# Antibody Fv variants against a DUF86 domain-containing protein

The binder, an antibody Fv, covered a mostly helical surface of a DUF86 domain-containing protein. Along this surface, aspartates alternated with exposed hydrophobic side chains, with loops and a few basic residues alongside.

Target sequence: MNPDINRLEHILKSISRVEETLTVSYDEFICNQDKKDIVFANFAMIGEAAARISDDLQKAHPDVSWKRSIAMRNVLVHNYMAVDYSIVWDTAMDDLPVLKKQIQKILEEISEK

Starting Fv: VH: QVQLQESGPGLVKPSETLSLTCTVSGFSYSDRSHHWVRQAPGKGLEWLGVIKTNGKAYYNTPFTSRLTISVDTSKNQFSLKLSSVTAADTAVYYCARIDKRVLDHWGQGTLVTVSS VL: EIVLTQSPDFQSVTPKEKVTITCRASQSVDVFLHWYQQKPDQSPKLLIKHTDTLVSGIPSRFSGSGSGTDFTLTINSLEAEDAATYYCQQTQELPYTFGQGTKLEIK

Modelled complex:
């Protein structure tokens, strides 16, 4: 079994969880601790899974910003008490949809042999 | 339907402050960052700056000392102020919304002429 | 900052012919390269986002390709309405930057 497939699928699942959680306005999100906690956990999962993607796969897909994906965890880990959830929101709206499509494309290519 | 519209004086005197507003409709403006871009007559597009959802603004390097971008949440409006203008600041000014990391909607633009 | 250089600056083309416009970035912009069309006295109109994704409502004769630093906009069968100036833009990092533009005229 290719362990990169599991990591890619985990990234997609975490992105989907964030998207589901953020079907609300920014103002509703920023005031909702439960939604913040869910998004926090899933950003950490995306970063962790991205950090474990093999060097060979990363080199084969230079159009993906692997460094930015890994750094999603870094938005969260600098200071737990100082997480800026406006940055988390902007990242989710601007970066996650692009990453989602890129990961889906990689999985399709792998399944085609 | 997402729409943006710029407004403000079309004529500004040298050394004064250029002041524009952008009114948005069809989406909650607080849900996305908004950008300002300008185009001098017959010239290319120049990115000026952005205001993020937290109200913090970031400016292109040549403008850091003269440009202020702000938001009025009660009016669904973004503002641009450019101080100490010269003829080189004559341009069409656009506001634009970012979504999925691309400027997907632009206003019609408003011409500002800097002239004595 | 990332400099985008378009080629050519200007091109006069016969209708129905294929047109290619290139955009070269001074450093990698990953997939974050976009193409706009601008007609006189109008705002820029997004054609292609994220290198190769055609925006809804844009004719299929437009396509984008490339990666990293080298990108191409293609118009497969040019129509008279395609006479315009075309810009590439990167959104990899602030400050966002545009190419200098390519003016396309119909013979």
């Amino acid at each position: 079994m290719n362990p990169d497939i599991n990591r890619l699928e985990h990234i997609l699942k975490s992105i989907s969880r964030v998207e589901e959680t953020l079907t609300v306005s920014y103002d509703e999100f920023i005031c909702n601790q439960d939604k913040k906690d869910i998004v926090f956990a899933n950003f950490a999962m995306i970063g962790e899974a991205a950090a474990r993607i093999s060097d060979d796969l990363q080199k084969a897909h230079p159009d993906v910003s692997w460094k930015r994906s890994i750094a999603m965890r870094n938005v969260l880990v600098h200071n737990y008490m100082a997480v800026d959830y406006s940055i988390v929101w902007d990242t989710a709206m601007d970066d996650l949809p692009v990453l989602k499509k890129q990961i889906q494309k990689i999985l399709e290519e792998i399944s085609e042999k | 339907q997402v729409q943006l519209q710029e407004s403000g004086p079309g004529l500004v005197k040298p050394s004064e402050t250029l002041s524009l507003t952008c009114t948005v409709s069809g989406f909650s403006y607080s849900d996305r960052s908004h950008h300002w871009v300008r185009q001098a007559p017959g010239k290319g597009l120049e990115w000026l700056g952005v205001i993020k959802t937290n109200g913090k603004a970031y400016y292109n390097t040549p403008f850091t000392s003269r440009l202020t971008i702000s938001v009025d949440t009660s009016k669904n409006q973004f503002s641009l102020k450019l101080s100490s203008v010269t003829a080189a600041d004559t341009a069409v000014y656009y506001c634009a919304r970012i979504d999925k990391r691309v400027l997907d909607h632009w206003g019609q633009g408003t011409l500002v002429t800097v002239s004595s | 900052e990332i400099v985008l250089t378009q080629s050519p600056d200007f091109q006069s083309v016969t209708p129905k012919e294929k047109v290619t416009i290139t955009c070269r970035a001074s450093q990698s912009v990953d997939v974050f390269l976009h193409w706009y069309q601008q007609k006189p006295d109008q705002s820029p109109k997004l054609l292609i986002k994220h290198t190769d994704t055609l925006v809804s409502g844009i004719p299929s004769r437009f396509s984008g390709s490339g990666s990293g630093t080298d990108f191409t906009l293609t118009i497969n069968s040019l129509e008279a309405e395609d006479a315009a100036t075309y810009y590439c833009q990167q959104t990899q990092e602030l400050p966002y930057t545009f190419g200098q533009g390519t003016k396309l005229e119909i013979k």

Every structure and every effect on binding described here came from computation, not from experiment. Numbering is sequential along each chain and follows no antibody scheme.

In the starting model, heavy CDR-H1 and CDR-H2 lay over target Tyr26, Ser86, Trp89, Asp90 and Met93, while CDR-H3 followed the target from Met93 to Pro97. The light chain met target Ser65, Arg68 and Val98. Each round mutated the parent, meaning the best design up to that point, and was compared with it.

## Round 1: light p.Asp30Lys

Light p.Asp30Lys was predicted to weaken binding greatly. The aspartate in CDR-L1 had hydrogen-bonded to target Ser65 and formed a salt bridge with target Arg68. The variant could not be placed reliably on the target, but trading that salt bridge for two neighbouring positive charges was a plausible cause in this parent. The mutation was dropped.

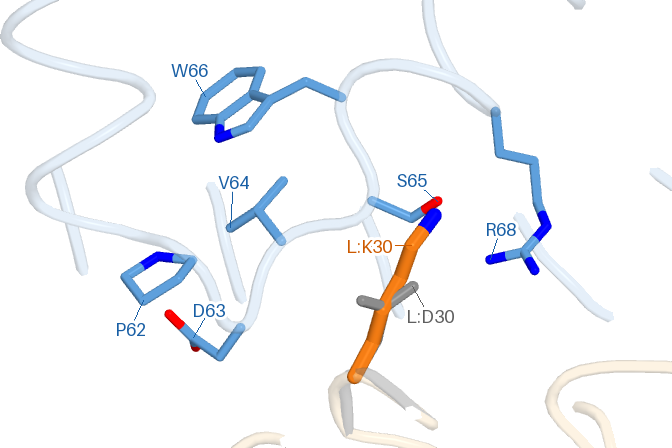
Light p.Asp30Lys is overlaid on the parent's pose, with the old side chain gray, the new one orange and target residues, including Ser65 and Arg68, blue. These views use one predicted model apiece and draw its polar contacts as dashes; the description keeps to bonds found in a majority of the models.

## Round 2: heavy p.Arg101Asp

With heavy p.Arg101Asp, computed binding went down sharply, and the parent stayed. This CDR-H3 arginine had paired with target Asp95 and rested against target Asp94, to which its backbone also hydrogen-bonded. No trustworthy pose emerged for the variant, whose new carboxylate was probably repelled by those acids.

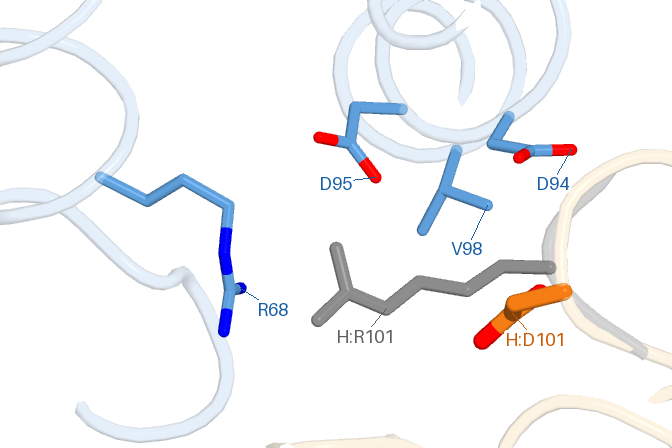
Heavy p.Arg101Asp is laid onto the parent's pose beside target Arg68, Asp94 and Asp95.

## Round 3: light p.His50Tyr

Light p.His50Tyr caused a large drop in computed binding and was discarded. The CDR-L2 histidine had lain against target Val98. A longer ring with a hydroxyl may not have fitted there, although the variant's placement was too uncertain to show this.

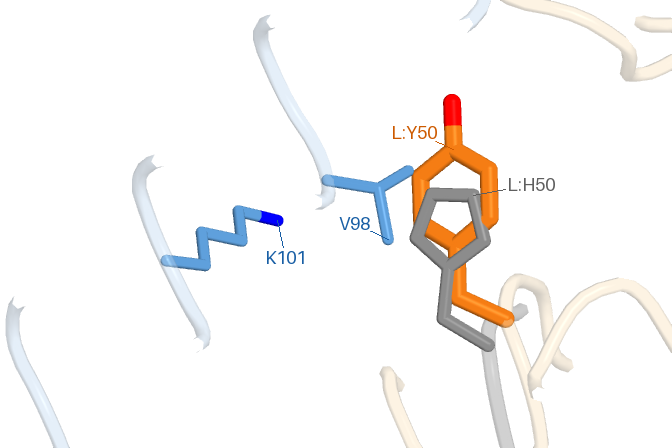
Light p.His50Tyr is shown with target Val98 and Lys101.

## Round 4: light p.Thr53Ala

Light p.Thr53Ala left computed binding about the same, so the parent was retained. The CDR-L2 threonine had only grazed target Lys101, and alanine made no consistent contact. The threonine's hydroxyl and methyl groups apparently contributed little.

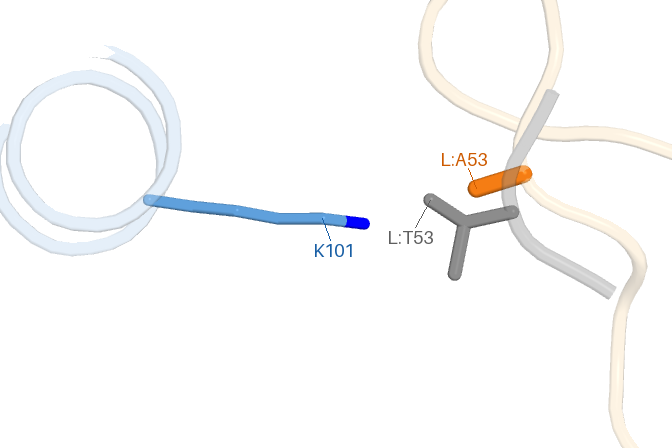
Light p.Thr53Ala is shown near target Lys101.

## Round 5: heavy p.Ile98Glu

Heavy p.Ile98Glu was predicted to weaken binding severely and was not kept. The CDR-H3 isoleucine had just reached target Asp94, and the variant had no dependable pose. Since there was little contact to lose, the likelier cost was a negative charge brought near that aspartate.

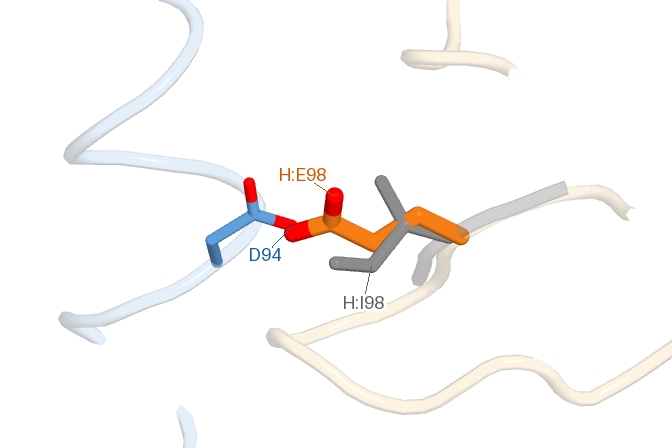
Heavy p.Ile98Glu is superimposed on the parent's pose next to target Asp94.

## Round 6: heavy p.Lys100Glu

With heavy p.Lys100Glu, computed binding went up, and the variant became the parent. Like the lysine, this CDR-H3 glutamate packed against target Pro97 and shared a backbone-to-backbone hydrogen bond with target Met93. It added a backbone hydrogen bond to target Asp94, although heavy Asp99 also came close to that acid. The loop may have seated better, and reversing the charge may have suited nearby target Lys101.

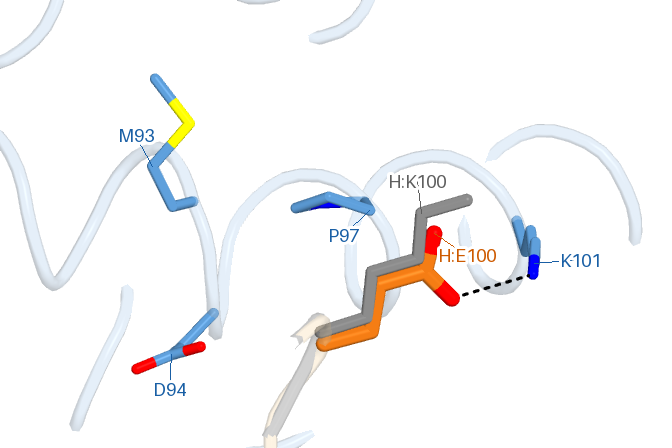
Heavy p.Lys100Glu is shown among target Met93, Asp94, Pro97 and Lys101.

## Round 7: heavy p.Thr53Arg and light p.Asp30Leu

Together, heavy p.Thr53Arg and light p.Asp30Leu were predicted to weaken binding, and neither was kept. In CDR-H2, arginine preserved the threonine's contact with target Tyr26 but lost its packing and hydrogen bond with target Asp90. The light-chain leucine rested on target Ser65, where the aspartate had by then only brushed target Asp63, Ser65 and Arg68. Heavy Glu100 also lost its backbone bond to target Met93. The missing hydrogen bonds may explain the decline, which could not be assigned to either mutation alone.

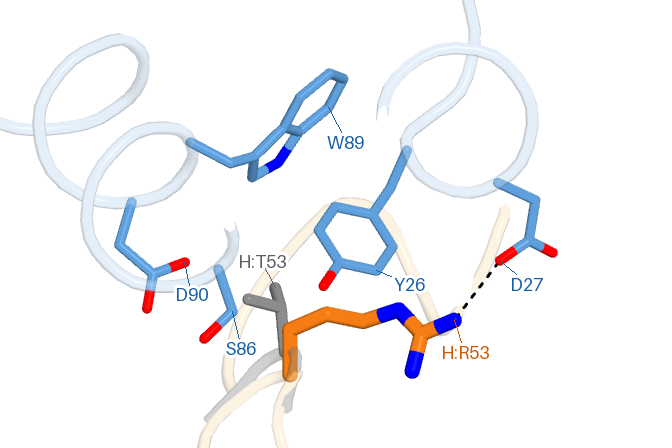
Heavy p.Thr53Arg is shown with target Tyr26, Trp89 and Asp90.

## Round 8: heavy p.Ser33Thr

Computed binding went down with heavy p.Ser33Thr, leaving the parent in place. Both side chains made only marginal contact with target Asp90, but their CDR-H1 neighbours rearranged. Heavy Asp31 lost its hold on target Tyr26 and Trp89, while heavy Arg32 gained packing on Tyr26 and a salt bridge with target Asp27, and heavy Thr53 reached target Ser86. The added methyl group may have pushed the loop into a less favorable arrangement.

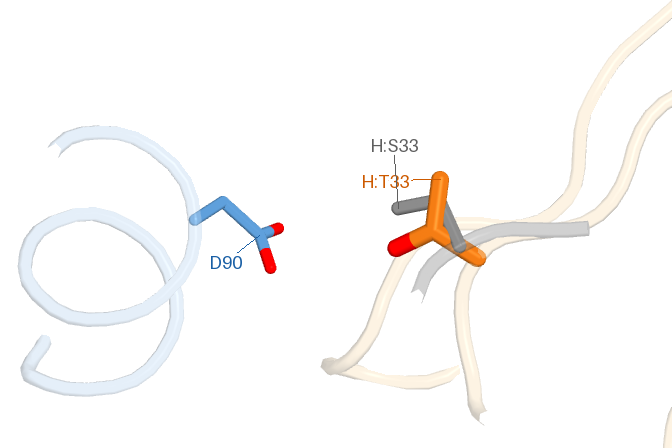
Heavy p.Ser33Thr is shown beside target Asp90.

## Round 9: heavy p.Ile98Met and light p.Gln92Glu

The pairing of heavy p.Ile98Met with light p.Gln92Glu was predicted to strengthen binding, and both were carried forward. In CDR-L3, glutamine's hydrogen bond to target Arg68 gave way to a salt bridge and a backbone hydrogen bond. The heavy-chain methionine had no stable contact, where isoleucine had skimmed target Asp94.

The pose also shifted. Heavy Lys52 paired with target Asp94, heavy Thr53 hydrogen-bonded to target Trp89 and heavy Asn54 met target Tyr26, while heavy Asp31 released Tyr26 and Trp89. Charge pairing with target Arg68 was a plausible contributor, but neither mutation was tested alone.

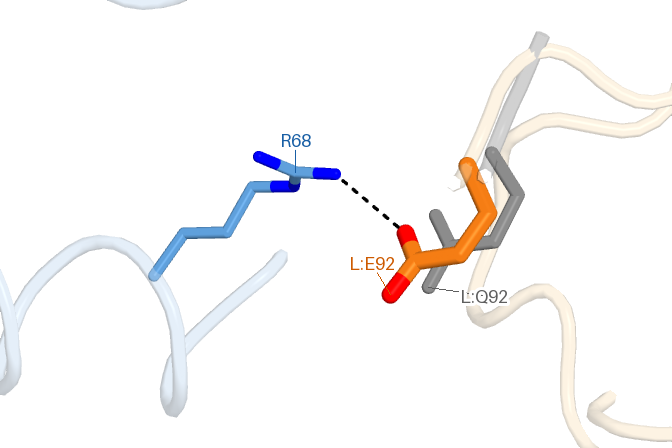
Light p.Gln92Glu is shown with target Arg68.

## Round 10: heavy p.Arg101Asn

Heavy p.Arg101Asn sent computed binding far down and was rejected. The short, neutral asparagine scarcely reached target Asp94 and Val98, giving up arginine's packing on Asp94 and its salt bridge with target Asp95. Heavy Asn54 also lost a hydrogen bond to the backbone of target Ser86. Taken with round 2, this suggested that the position needed positive charge, reach or both.

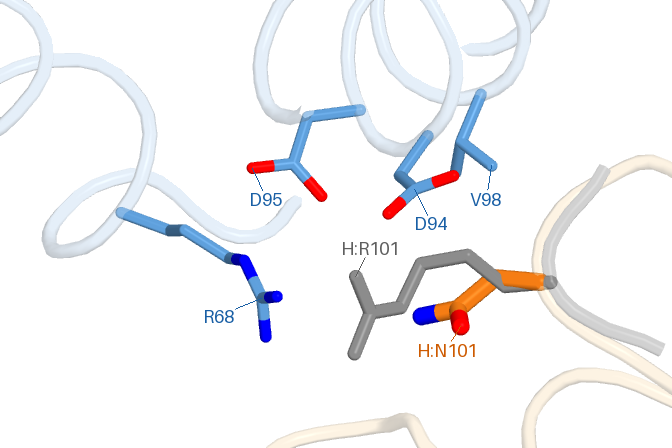
Heavy p.Arg101Asn is shown with target Asp94, Asp95 and Val98.

## Round 11: light p.Asp30Lys

Tried on the current parent, light p.Asp30Lys was predicted to strengthen binding and was adopted. Lysine gave up the hydrogen bond to target Ser65 but packed against both Ser65 and target Asp63, despite lying near positive target Arg68. The pose moved again: heavy Ser30 hydrogen-bonded to target Asp27, heavy Asp31 engaged target Ser25 and Tyr26, and the CDR-H2 contacts gained in round 9 disappeared.

The contrast with round 1 probably reflected context. Light Asp30 had then supplied the salt bridge to target Arg68, whereas light Glu92 now did, which may have freed the aspartate for replacement.

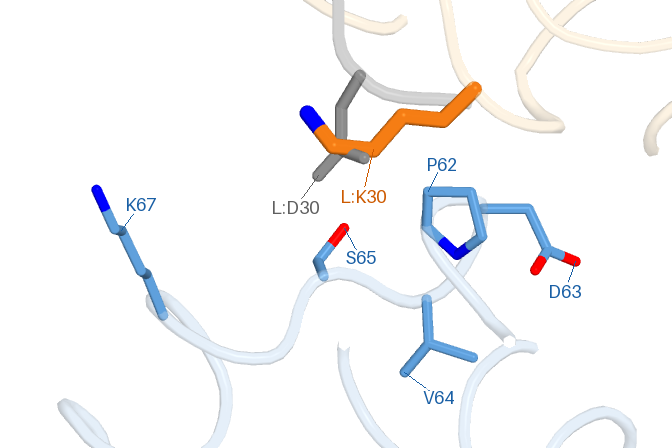
Light p.Asp30Lys is shown with target Asp63, Ser65 and Lys67.

## Round 12: light p.Phe32Tyr

Computed binding went up with light p.Phe32Tyr, which joined the parent. Both rings at this CDR-L1 position sat against target Val98. The hydroxyl gained no evident partner, and light Thr53 lost a hydrogen bond to target Lys101, so the contacts did not explain the improvement.

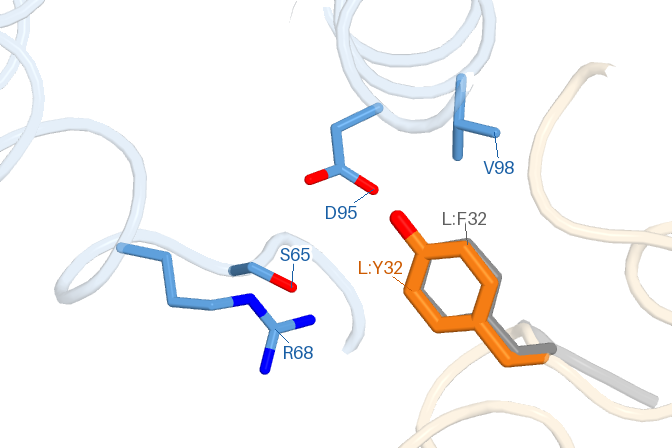
Light p.Phe32Tyr is shown among target Arg68, Asp95 and Val98.

## Round 13: heavy p.Arg32Lys and heavy p.Arg101Pro

Combining heavy p.Arg32Lys with heavy p.Arg101Pro was predicted to weaken binding greatly, and the parent stood. Heavy Arg32 had leaned on target Met93, and heavy Arg101 had engaged target Asp94 and Asp95. The variant had no reliable placement. Proline lacks both a charge and a backbone NH, making it a likely cause, though the lysine could have contributed.

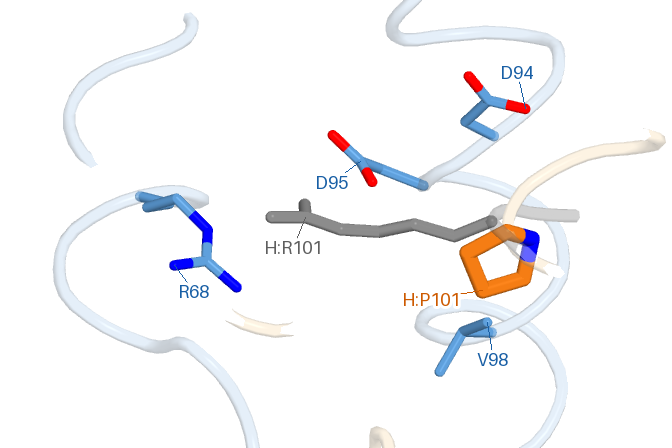
Heavy p.Arg101Pro is overlaid on the parent's pose near target Asp94 and Asp95.

## Round 14: heavy p.Thr53His and light p.Tyr32Glu

With heavy p.Thr53His and light p.Tyr32Glu, computed binding went down steeply, and both were dropped. Histidine kept threonine's contacts with target Asp90, spread onto target Tyr26, Ser86 and Trp89, and hydrogen-bonded to the Ser86 backbone. Glutamate hardly met target Val98, which tyrosine had covered. Heavy Met98 lost the packing it had by then acquired on target Asp94, and heavy Glu100 lost its backbone bond to target Met93. Removing the light-chain ring may have been costly, but the bulkier histidine could also have displaced the Fv.

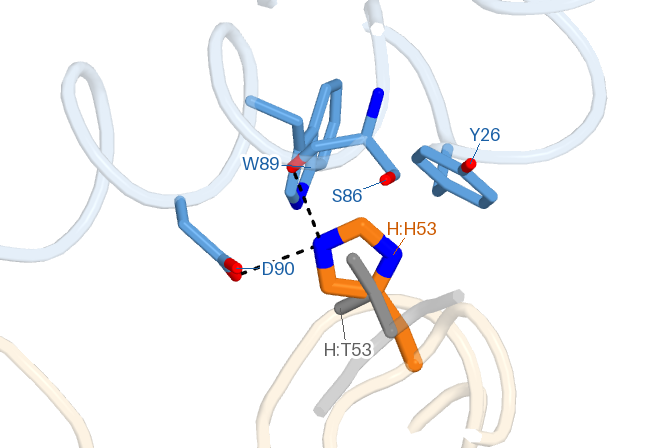
Heavy p.Thr53His is shown with target Tyr26, Ser86, Trp89 and Asp90.

## Round 15: heavy p.Asn54Ser

Computed binding held roughly steady with heavy p.Asn54Ser, which was not adopted. The CDR-H2 asparagine had packed against target Ser86 and hydrogen-bonded to it, whereas serine made only glancing contact. That bond seemed to add little, as is common where water can substitute.

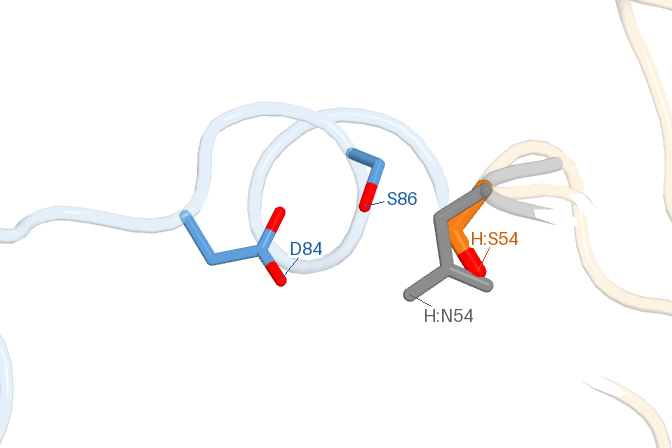
Heavy p.Asn54Ser is shown near target Asp84 and Ser86.

## Round 16: heavy p.Asp31Arg and heavy p.Ser33Arg

Heavy p.Asp31Arg and heavy p.Ser33Arg were jointly predicted to weaken binding, so the parent remained. Heavy Arg31 merely brushed target Met93, abandoning the aspartate's contacts with target Ser25, Tyr26 and Trp89. Heavy Arg33 packed against target Asp90 and formed a salt bridge with target Asp94, which serine had only grazed.

Elsewhere, heavy Ser30 traded its hydrogen bond with target Asp27 for a backbone bond to target Trp89, and light Thr53 regained its bond to target Lys101. Heavy Arg32 and Thr53 lost their packing on target Met93 and Asp90, respectively. The new salt bridge apparently did not repay the disturbance around CDR-H1, though the mutations' separate effects were unknown.

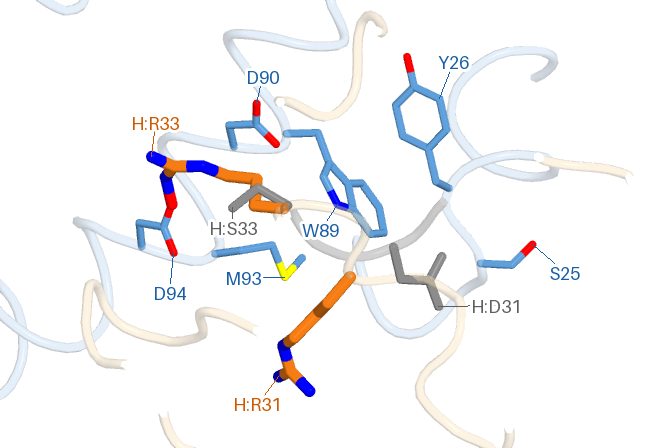
Heavy p.Asp31Arg and p.Ser33Arg are shown with target Tyr26, Trp89, Asp90, Met93 and Asp94.

## Round 17: heavy p.Tyr29Val

Heavy p.Tyr29Val made no appreciable difference to computed binding and was set aside. Neither side chain at this CDR-H1 position touched the target consistently. Heavy Ser30 lost its hydrogen bond to target Asp27 and heavy Asp31 its packing on target Trp89, suggesting that those particular contacts were dispensable.

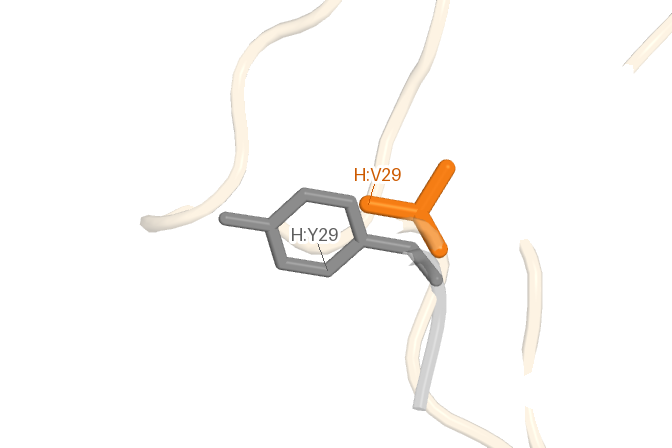
Heavy p.Tyr29Val is shown with no target residue near enough to draw.

## Round 18: light p.Thr53Trp

With light p.Thr53Trp, computed binding went down, and the parent was kept. Tryptophan lay against target Val98 and Lys101, where threonine had only skimmed Lys101. These added contacts did not account for the decline, but the tolerance for alanine in round 4 suggested that bulk was the problem.

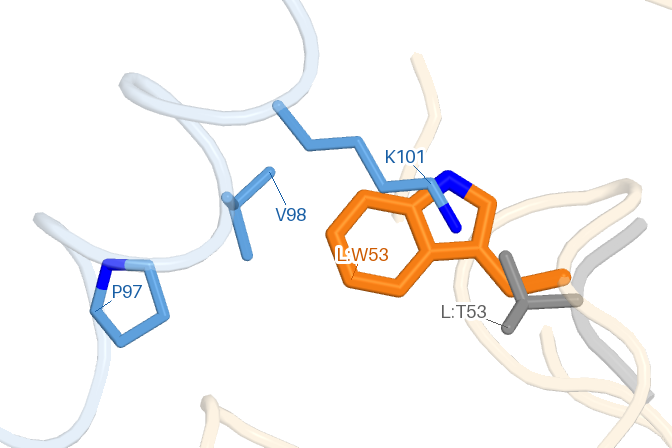
Light p.Thr53Trp is shown with target Pro97, Val98 and Lys101.

## The final design

The best design was the round 12 variant, with predicted binding far stronger than at the start and a confidently modelled interface. It carried heavy p.Ile98Met and p.Lys100Glu, together with light p.Asp30Lys, p.Phe32Tyr and p.Gln92Glu.

Final Fv: VH: QVQLQESGPGLVKPSETLSLTCTVSGFSYSDRSHHWVRQAPGKGLEWLGVIKTNGKAYYNTPFTSRLTISVDTSKNQFSLKLSSVTAADTAVYYCARMDERVLDHWGQGTLVTVSS VL: EIVLTQSPDFQSVTPKEKVTITCRASQSVKVYLHWYQQKPDQSPKLLIKHTDTLVSGIPSRFSGSGSGTDFTLTINSLEAEDAATYYCQQTEELPYTFGQGTKLEIK

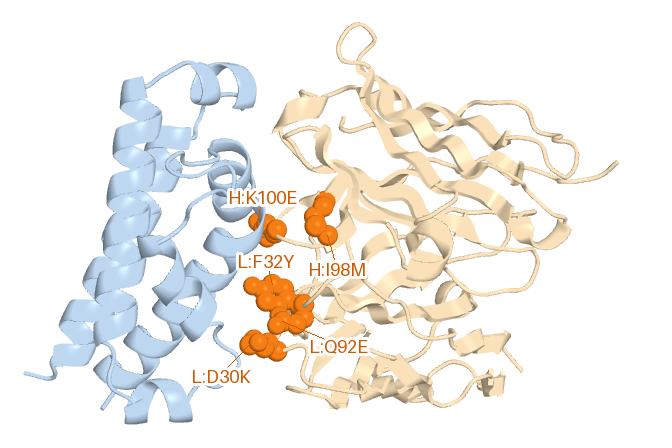
The final complex is shown with the target pale blue, the binder pale orange and the side chains that differ from the start as orange spheres.

## What the predictions favored

The predictions favored an interface centred on CDR-H3. Heavy Arg101 met target Asp94 and Asp95, and every variant lacking it fared far worse. Heavy position 100 preferred glutamate to lysine, with its backbone bonded to target Met93 and Asp94. Heavy position 98 accepted nonpolar isoleucine or methionine.

On the light chain, the models favored Tyr32 and His50 against target Val98, and an acidic partner for target Arg68. Lysine at light position 30 helped only in a parent where light Glu92 filled that role. In CDR-H1 and CDR-H2, the preferred arrangement kept heavy Asp31 at target Tyr26 and Trp89, heavy Arg32 on target Met93 and heavy Thr53 on target Asp90, although these were tested only in paired mutations. Heavy positions 29 and 54 and light position 53 tolerated smaller residues.

The predictions argued against acids at heavy positions 98 and 101, and against larger side chains at heavy position 33 and light positions 50 and 53, even where these added contacts.